# A nanobody against a Barstar family protein

Our target is a Barstar family protein: MWAPYDSQGRAAWLDLTTRAWRVPTPRPDRSGGEYHLDGRFVTDVPGLHCAIAEALLGPGRYFGREWNAFKDCLCGGFGVAPPFTLTWHDSEVAHRALADVVEDPEGQLSYFEEIVQLLERRGVTVVLR

Our starting nanobody, numbered sequentially along the chain, is: DVQLVESGGGVVQPGGSLRLSCVASGYTSGIRYLGWYRQAPGKEREKVAHIFHKHLKGYADSAKGRFTISRDESKNTVYLQMNSLRPEDTAAYYCRARDGYTYDDYWGQGTLVTVSS

Co-folded model of the target and the binder:
């Protein structure tokens, strides 16, 4: 659903999921599972967060809309928590598209690389294909 | 407790090529980031290239199209192939490694590259 939108449309998609699902659910988180991310359309930061939420929780679900919210979601309360395995298909799309997008002012890693590093630091096994 | 040893520096004419090597030893299993940095006299140290998560590469604008970073995991070695060298590339080149879990940083002693006619 989000994939055909430009960055502003994808950001609007994330905002809707934020309003619907942002509040942590009382259900226990799942862990230990294997998830598959379709990377073909991860061409910008909003698309990255849409794809992660869809891979982990399904379409229309919320797992953070930007860096800080994503970090918080990895702490639990949103349906899935580390450890788990994430297989990121067509990951070169994001690697190429986000190469010049940096979260850290010092610019050592791209936004995509920072996301991979954060996932691994939090106990996620990331498989890039 | 990771040790990094650079080699391959030297004197080369403009337009020439050099290949730098950095051999990593010690407890390297957590290392996720390997990078090449350089520092010219009177300037701040700057990133030239990095390799992350085995094969994800990034380059400074000054290096794009001329330099290539690569890794040989069997030798715990990272390379910087430098082509079309310019006098502005003259610097001490340093290898950097970072553990992705502890965030500990490790630096080599450096290898000097001089590009001069």
């Amino acid at each position: 659903m989000w994939a055909p939108y430009d960055s502003q449309g994808r950001a609007a998609w994330l905002d809707l999921t934020t309003r619907a699902w942002r509040v942590p659910t009382p259900r226990p988180d799942r862990s230990g599972g294997e998830y598959h991310l379709d990377g073909r359309f991860v061409t910008d930061v909003p698309g990255l967060h849409c794809a992660i939420a869809e891979a982990l929780l399904g379409p229309g679900r919320y797992f953070g809309r930007e860096w800080n919210a994503f970090k918080d979601c990895l702490c639990g309360g949103f349906g899935v928590a580390p450890p788990f395995t994430l297989t990121w298909h067509d990951s070169e799309v994001a690697h190429r598209a986000l190469a010049d997008v940096v979260e850290d002012p010092e610019g050592q890693l791209s936004y995509f690389e920072e996301i991979v590093q954060l996932l691994e630091r939090r106990g996620v096994t990331v498989v890039l294909r | 407790d990771v040790q990094l040893v650079e080699s391959g520096g030297g004197v080369v004419q403009p337009g020439g090529s050099l290949r730098l090597s950095c051999v990593a030893s010690g407890y390297t299993s957590g290392i996720r980031y390997l990078g090449w940095y350089r520092q010219a006299p009177g300037k701040e140290r700057e990133k030239v290239a990095h390799i992350f998560h085995k094969h994800l590469k990034g380059y400074a604008d000054s290096a794009k199209g001329r330099f290539t970073i690569s890794r040989d995991e069997s030798k715990n070695t990272v390379y910087l192939q430098m082509n079309s060298l310019r006098p502005e590339d003259t610097a001490a080149y340093y290898c950097r490694a970072r553990d992705g879990y502890t965030y500990d940083d490790y630096w080599g002693q450096g290898t000097l590259v001089t590009v001069s006619s």

Every structure and outcome here comes from a computer prediction, and none is measured in an experiment.

## The binding loops and target Q108

We begin with R98Y, in the nanobody's CDR3, and the calculation disfavors it. R98 only grazes target Q108, yet with tyrosine there, the binder cannot be placed reliably. So faint a contact does not explain the result. The starting design remains our reference, the best so far, on which each variant is built.

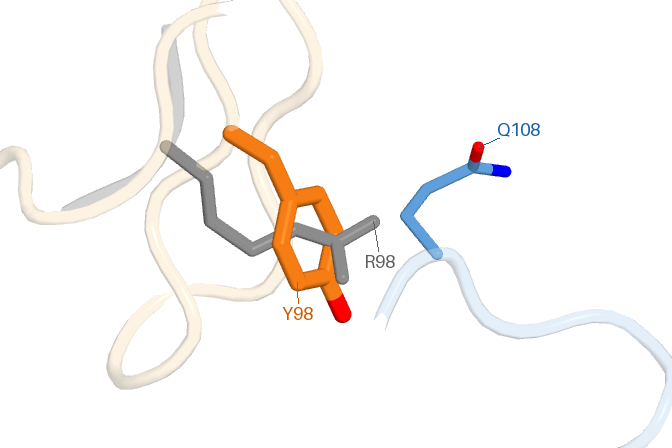
R98Y near target Q108, with the old side chain gray, the new one orange and target residues blue. Only one of the repeated predictions is pictured each time, with dashes for its possible hydrogen bonds; only those that persist from model to model count as bonds in the text.

F52Y/R96Y, spanning CDR2 and CDR3, is far inferior by the score. In the reference, F52 lies against target L109, E113, V116 and Q117, and R96 hydrogen-bonds to target Q108. The variant has no dependable pose. Burying a new hydroxyl at position 52 may be costly, but we cannot separate the substitutions, and we keep neither.

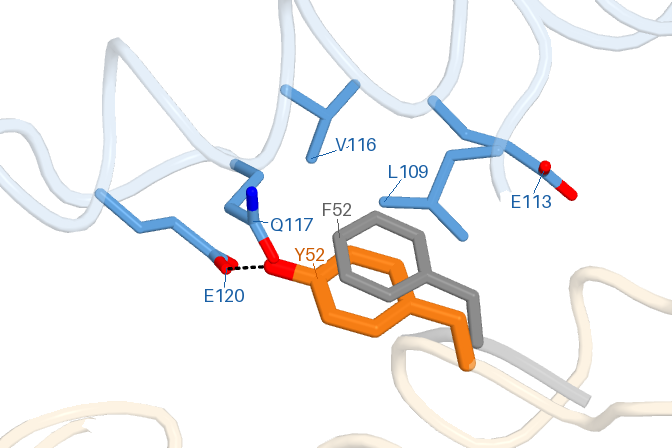
F52Y with target L109, E113, V116, Q117 and E120.

With Y33S, in CDR1, the modelled interaction gets much stronger. The tyrosine rests on target L109, whereas serine sits against Q108 and hydrogen-bonds to it, in part through its own backbone. Binder R96 meanwhile moves from target Q108 to the backbone of E106. Closer engagement of Q108 plausibly explains the gain, and this becomes the reference.

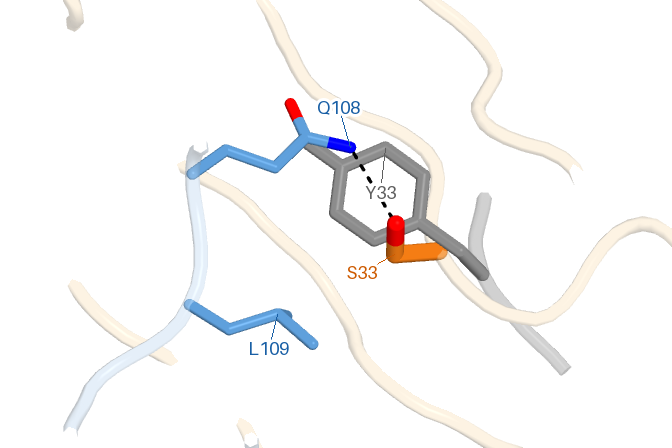
Y33S beside target Q108 and L109.

Now take S33Y/K57A/R96Y, one substitution in each CDR. The calculation strongly favors it. The pose shifts, and the restored Y33 lies across target Q108, L109 and E113, with a hydrogen bond to the Q108 backbone. Y96 settles against Q108 in place of arginine's bond to E106, while A57 loses the backbone hydrogen bond that K57 makes to target H95.

Notice that tyrosine returns where serine has just beaten it. Its value may depend on its neighbors and the pose, though we cannot credit any one substitution here. All three carry forward.

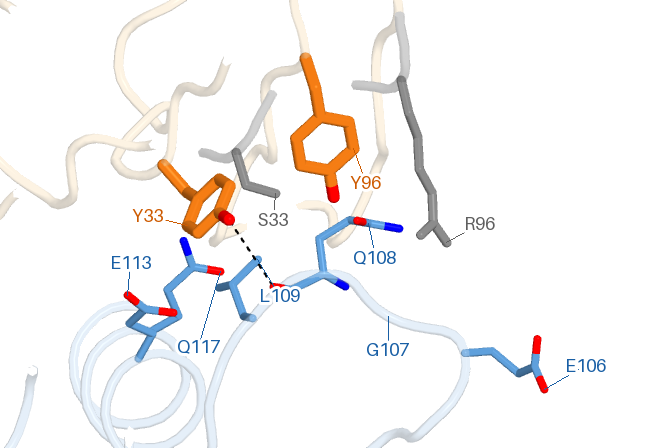
S33Y and R96Y with target E106, G107, Q108, L109, E113 and Q117.

## CDR2 and CDR3, from target H95 to R121

G58R, in CDR2, makes the modelled interaction much weaker. Glycine just brushes target H95, while arginine reaches A99 and forms a salt bridge with D100. Those added contacts do not explain the loss; perhaps the loop needs glycine's small size or backbone freedom. We keep G58.

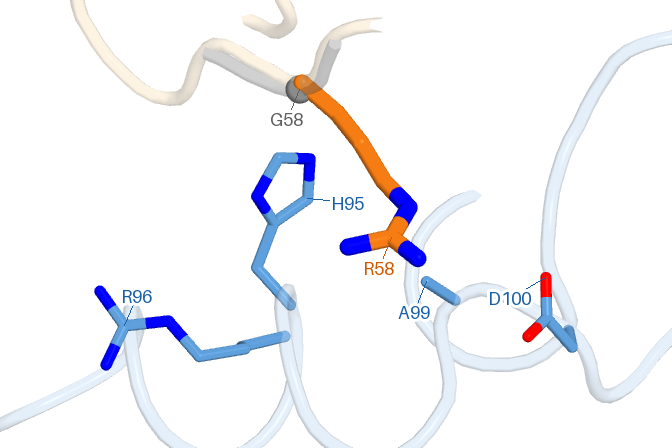
G58R with the target's H95, R96, A99 and D100.

T102S, in CDR3, comes out about level with the reference. Both side chains only skim target R121, so threonine's extra methyl group seems to matter little. The reference stands.

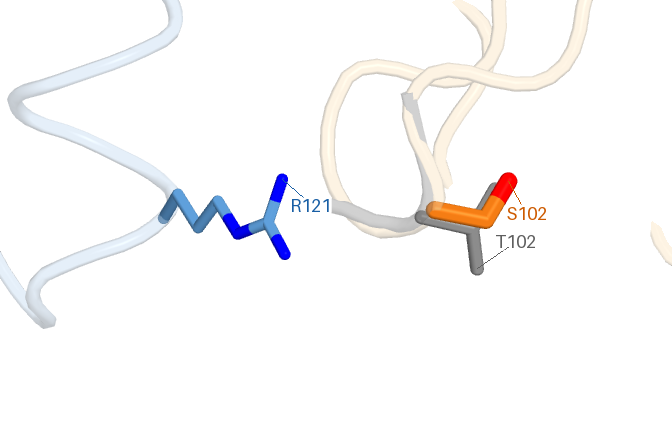
T102S near target R121.

A57T/G58V/Y96R is heavily disfavored by the calculation. T57 recovers a backbone hydrogen bond to target H95, V58 makes only glancing contacts, and R96 still lies against target Q108. However, binder Y33 loses its bond to the Q108 backbone and its contact with E113. That loosening, or the replacement of glycine again, could be responsible. We carry none of these forward.

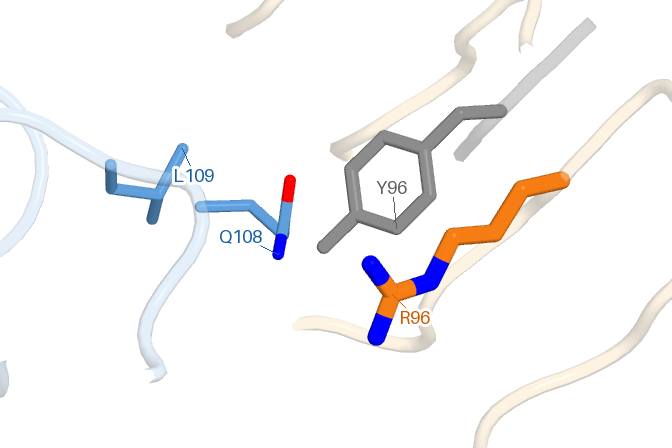
Y96R beside target Q108 and L109.

What about F52K alone? By the score, it is far inferior. In the reference, this CDR2 ring nestles among target F112, E113, V116, Q117 and L128, and with lysine no convincing pose emerges. A flexible, charged chain is probably a poor match for the nonpolar surface there, even with a glutamate nearby. F52 stays.

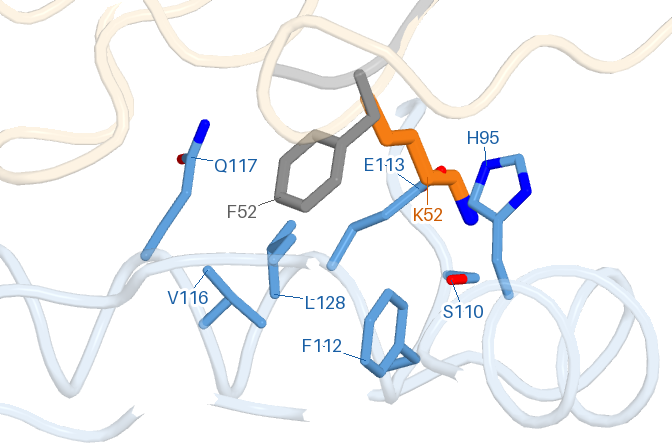
F52K laid onto the reference pose, with target residues including F112, E113, V116, Q117 and L128.

With D105S, in CDR3, the modelled interaction gets weaker. Neither residue holds a steady contact with the target, but binder Y33 loses its hydrogen bond to the target Q108 backbone. The effect may be indirect, through the shape of the loop. We retain the aspartate.

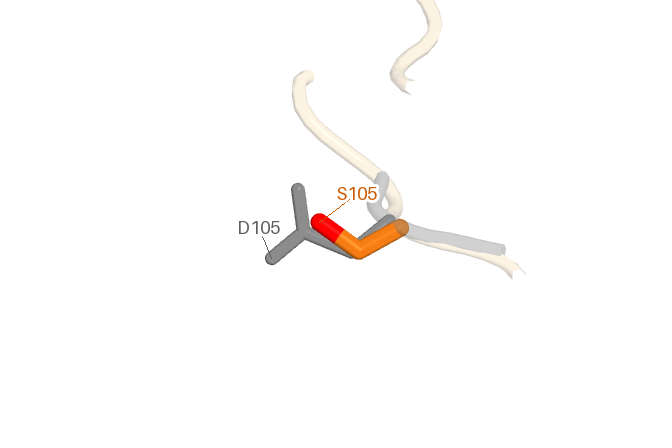
D105S, with no target residue close enough to draw.

F52L/L56T/Y103R is strongly disfavored by the calculation, and its placement is uncertain. It removes the ring at 52, shortens a leucine that meets target E92, H95 and F112, and puts a positive charge where tyrosine leans on target R121. Lost packing and charge repulsion are both plausible causes, and the reference is unchanged.

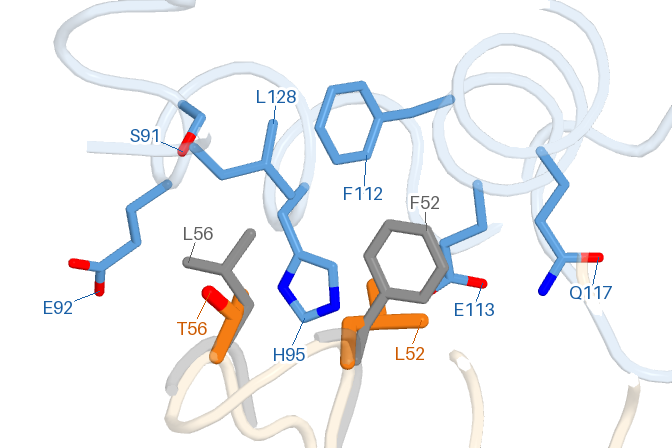
F52L and L56T laid onto the reference pose, with target S91, E92, H95, F112, E113, Q117 and L128.

K54P/Y103E, in CDR2 and CDR3, is superior by the score. Glutamate keeps tyrosine's contact with target R121 and adds a salt bridge to it. Position 54 has no lasting target contact before or after, but its neighbors rearrange: H53 trades a hydrogen bond with target E120 for one with the L128 backbone, and H55 gains one with target S91. Charge pairing may help, as may a loop stiffened by proline. We adopt both without knowing their shares.

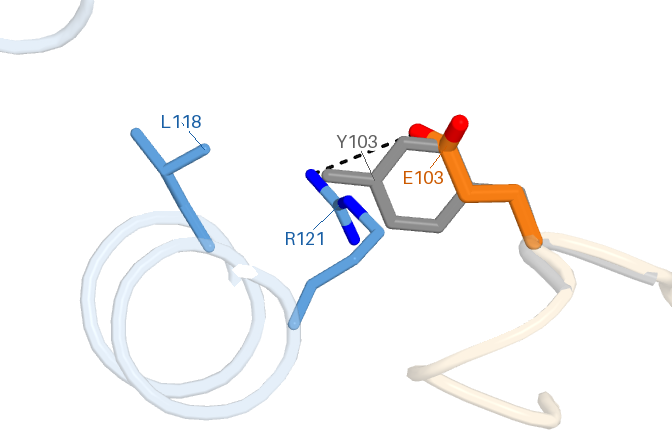
Y103E with target L118 and R121.

## Contacts around target Q108 and L128

Y96S, in CDR3, leaves the modelled interaction much weaker. Tyrosine rests against target Q108, and with serine the binder has no reliable placement. Because this substitution stands alone, it suggests that the broad ring provides support that a small polar residue cannot. We keep Y96.

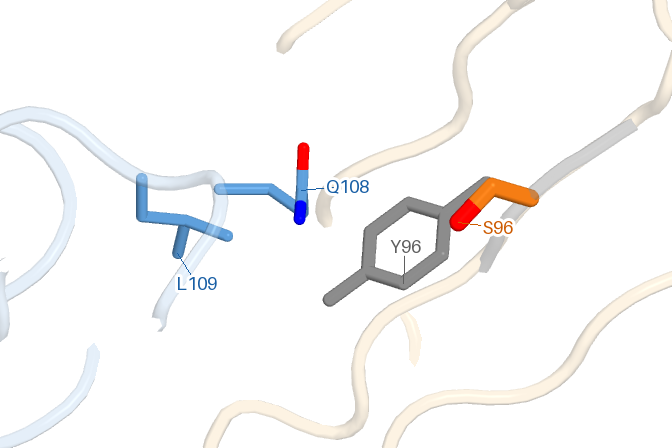
Y96S laid onto the reference pose, beside target Q108 and L109.

R32Y/Y33P/L56F, in CDR1 and CDR2, is far inferior by the score and yields no trustworthy pose. It removes the arginine that pairs with target E120 and the ring that covers Q108, L109 and E113. It also enlarges a leucine already surrounded by target S91, E92, H95, F112 and L128. Any of these could hurt, and the reference stands.

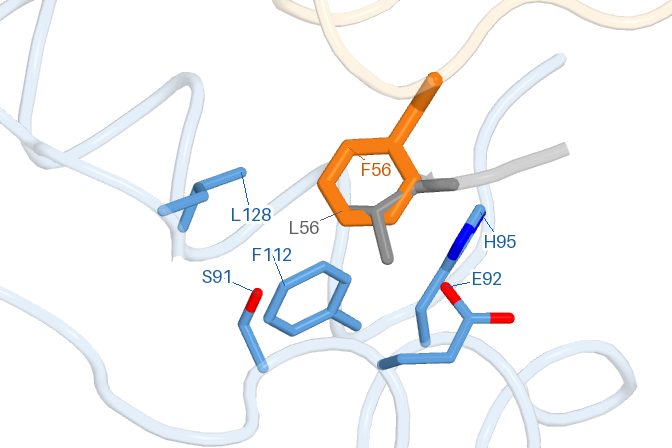
L56F among target S91, E92, H95, F112 and L128.

H55R/G58I, both in CDR2, is sharply disfavored by the calculation. R55 gains a salt bridge with target E92 and still holds R129, but gives up histidine's contacts with S91 and L128. I58, like glycine, hardly reaches target H95. Nearby, binder F52 loses its packing on L128, and H50 and H53 lose hydrogen bonds to H95 and L128. The loop seems to fit less well, through either substitution or both, so we keep neither.

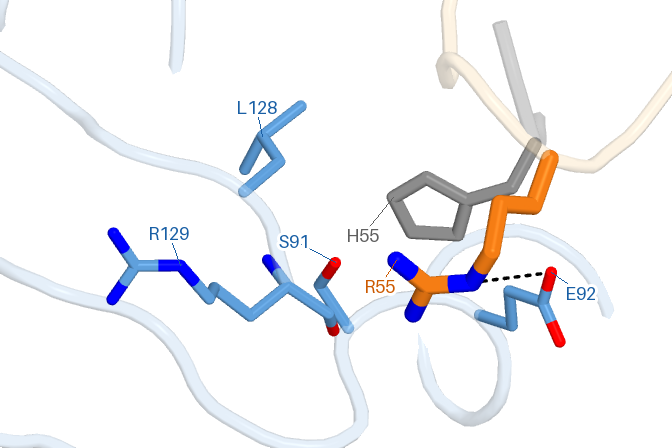
H55R with target S91, E92, L128 and R129.

## CDR3 along the target helix

R98K is essentially tied with the reference by the score. Both residues lie on target L109. Lysine loses the salt bridge to target E114 but also avoids arginine's close approach to the positive R121, so the effects may cancel. R98 remains.

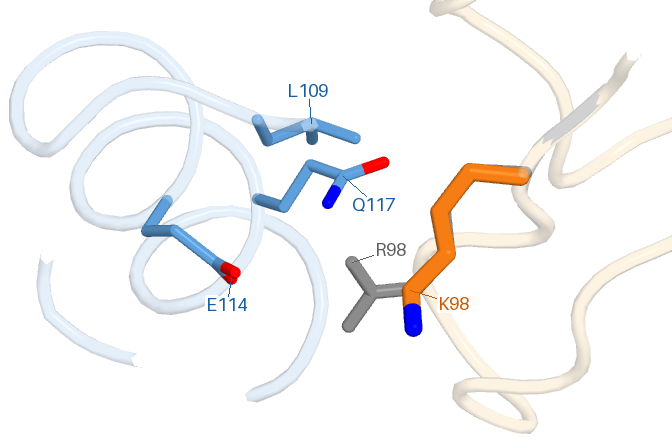
R98K with target L109, E114 and Q117.

Y101R leaves the modelled interaction about the same. Tyrosine leans on target R121 and arginine scarcely meets it, which suggests that this packing contributes little. We stay with tyrosine.

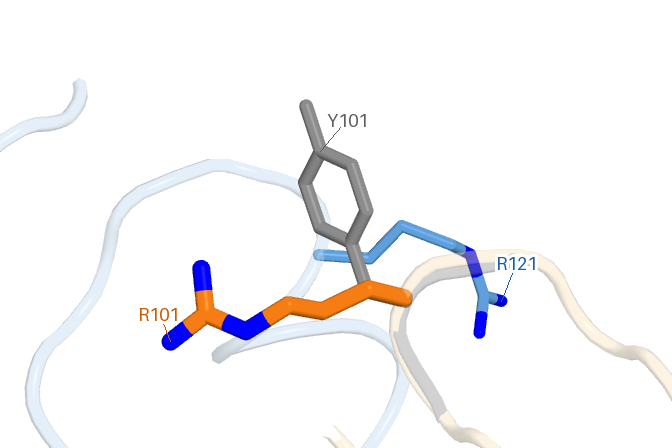
Y101R near target R121.

Y101W is neither favored nor disfavored by the calculation. The larger ring covers target E120 as well as R121 without evident benefit, as we might expect at a tolerant position. The reference is unchanged.

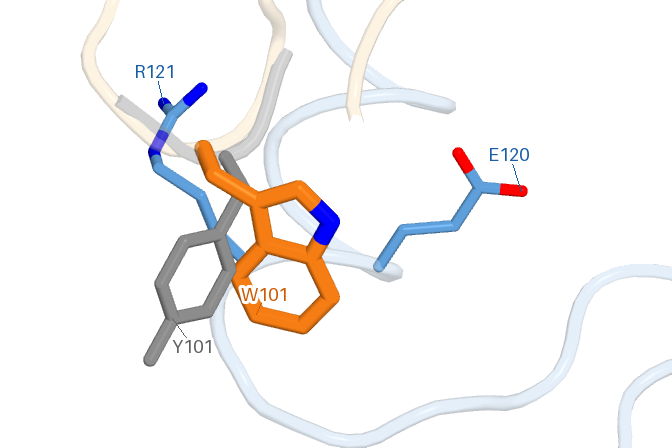
Y101W beside target E120 and R121.

## The whole interface

Our best design carries K54P/K57A/R96Y/Y103E, with position 33 back at its original tyrosine. It is far superior to the start by the score, and its interface is predicted with confidence.

Its sequence is: DVQLVESGGGVVQPGGSLRLSCVASGYTSGIRYLGWYRQAPGKEREKVAHIFHPHLAGYADSAKGRFTISRDESKNTVYLQMNSLRPEDTAAYYCYARDGYTEDDYWGQGTLVTVSS

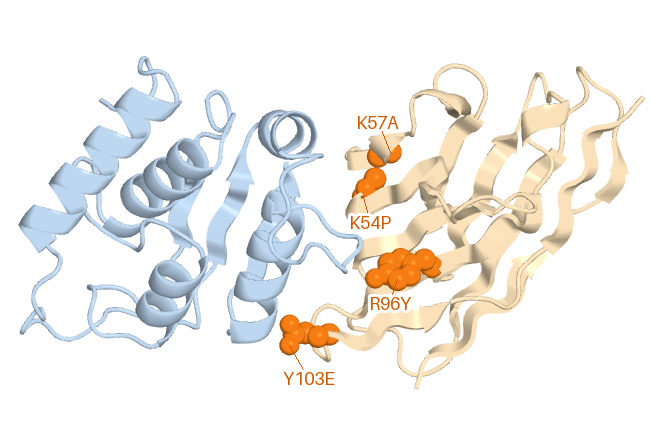
The final complex, with the target pale blue, the binder pale orange and side chains that differ from the start as orange spheres.

So what does this target want? The predictions favor hydrophobic packing from CDR2, with phenylalanine at 52 against target F112, V116 and L128. Leucine at 56 extends that patch, although it is never varied alone. Around them, binder H50, H53 and H55 supply hydrogen bonds.

At target Q108, the predictions favor tyrosine at 96, alongside binder Y33 and Y37; the choice between serine and tyrosine at 33 appears to depend on context. Along the helix, the favored design pairs opposite charges: binder R32 with target E120, and binder E103 with target R121. Positions 101 and 102 tolerate the substitutions tried, and 98 accepts lysine.

The predictions argue against lysine at 52, serine at 96 or 105, bulk in place of G58 and, at least in the starting design, tyrosine at 98. An extra salt bridge is not enough on its own, since variants that add one at 55 or 58 are still strongly disfavored.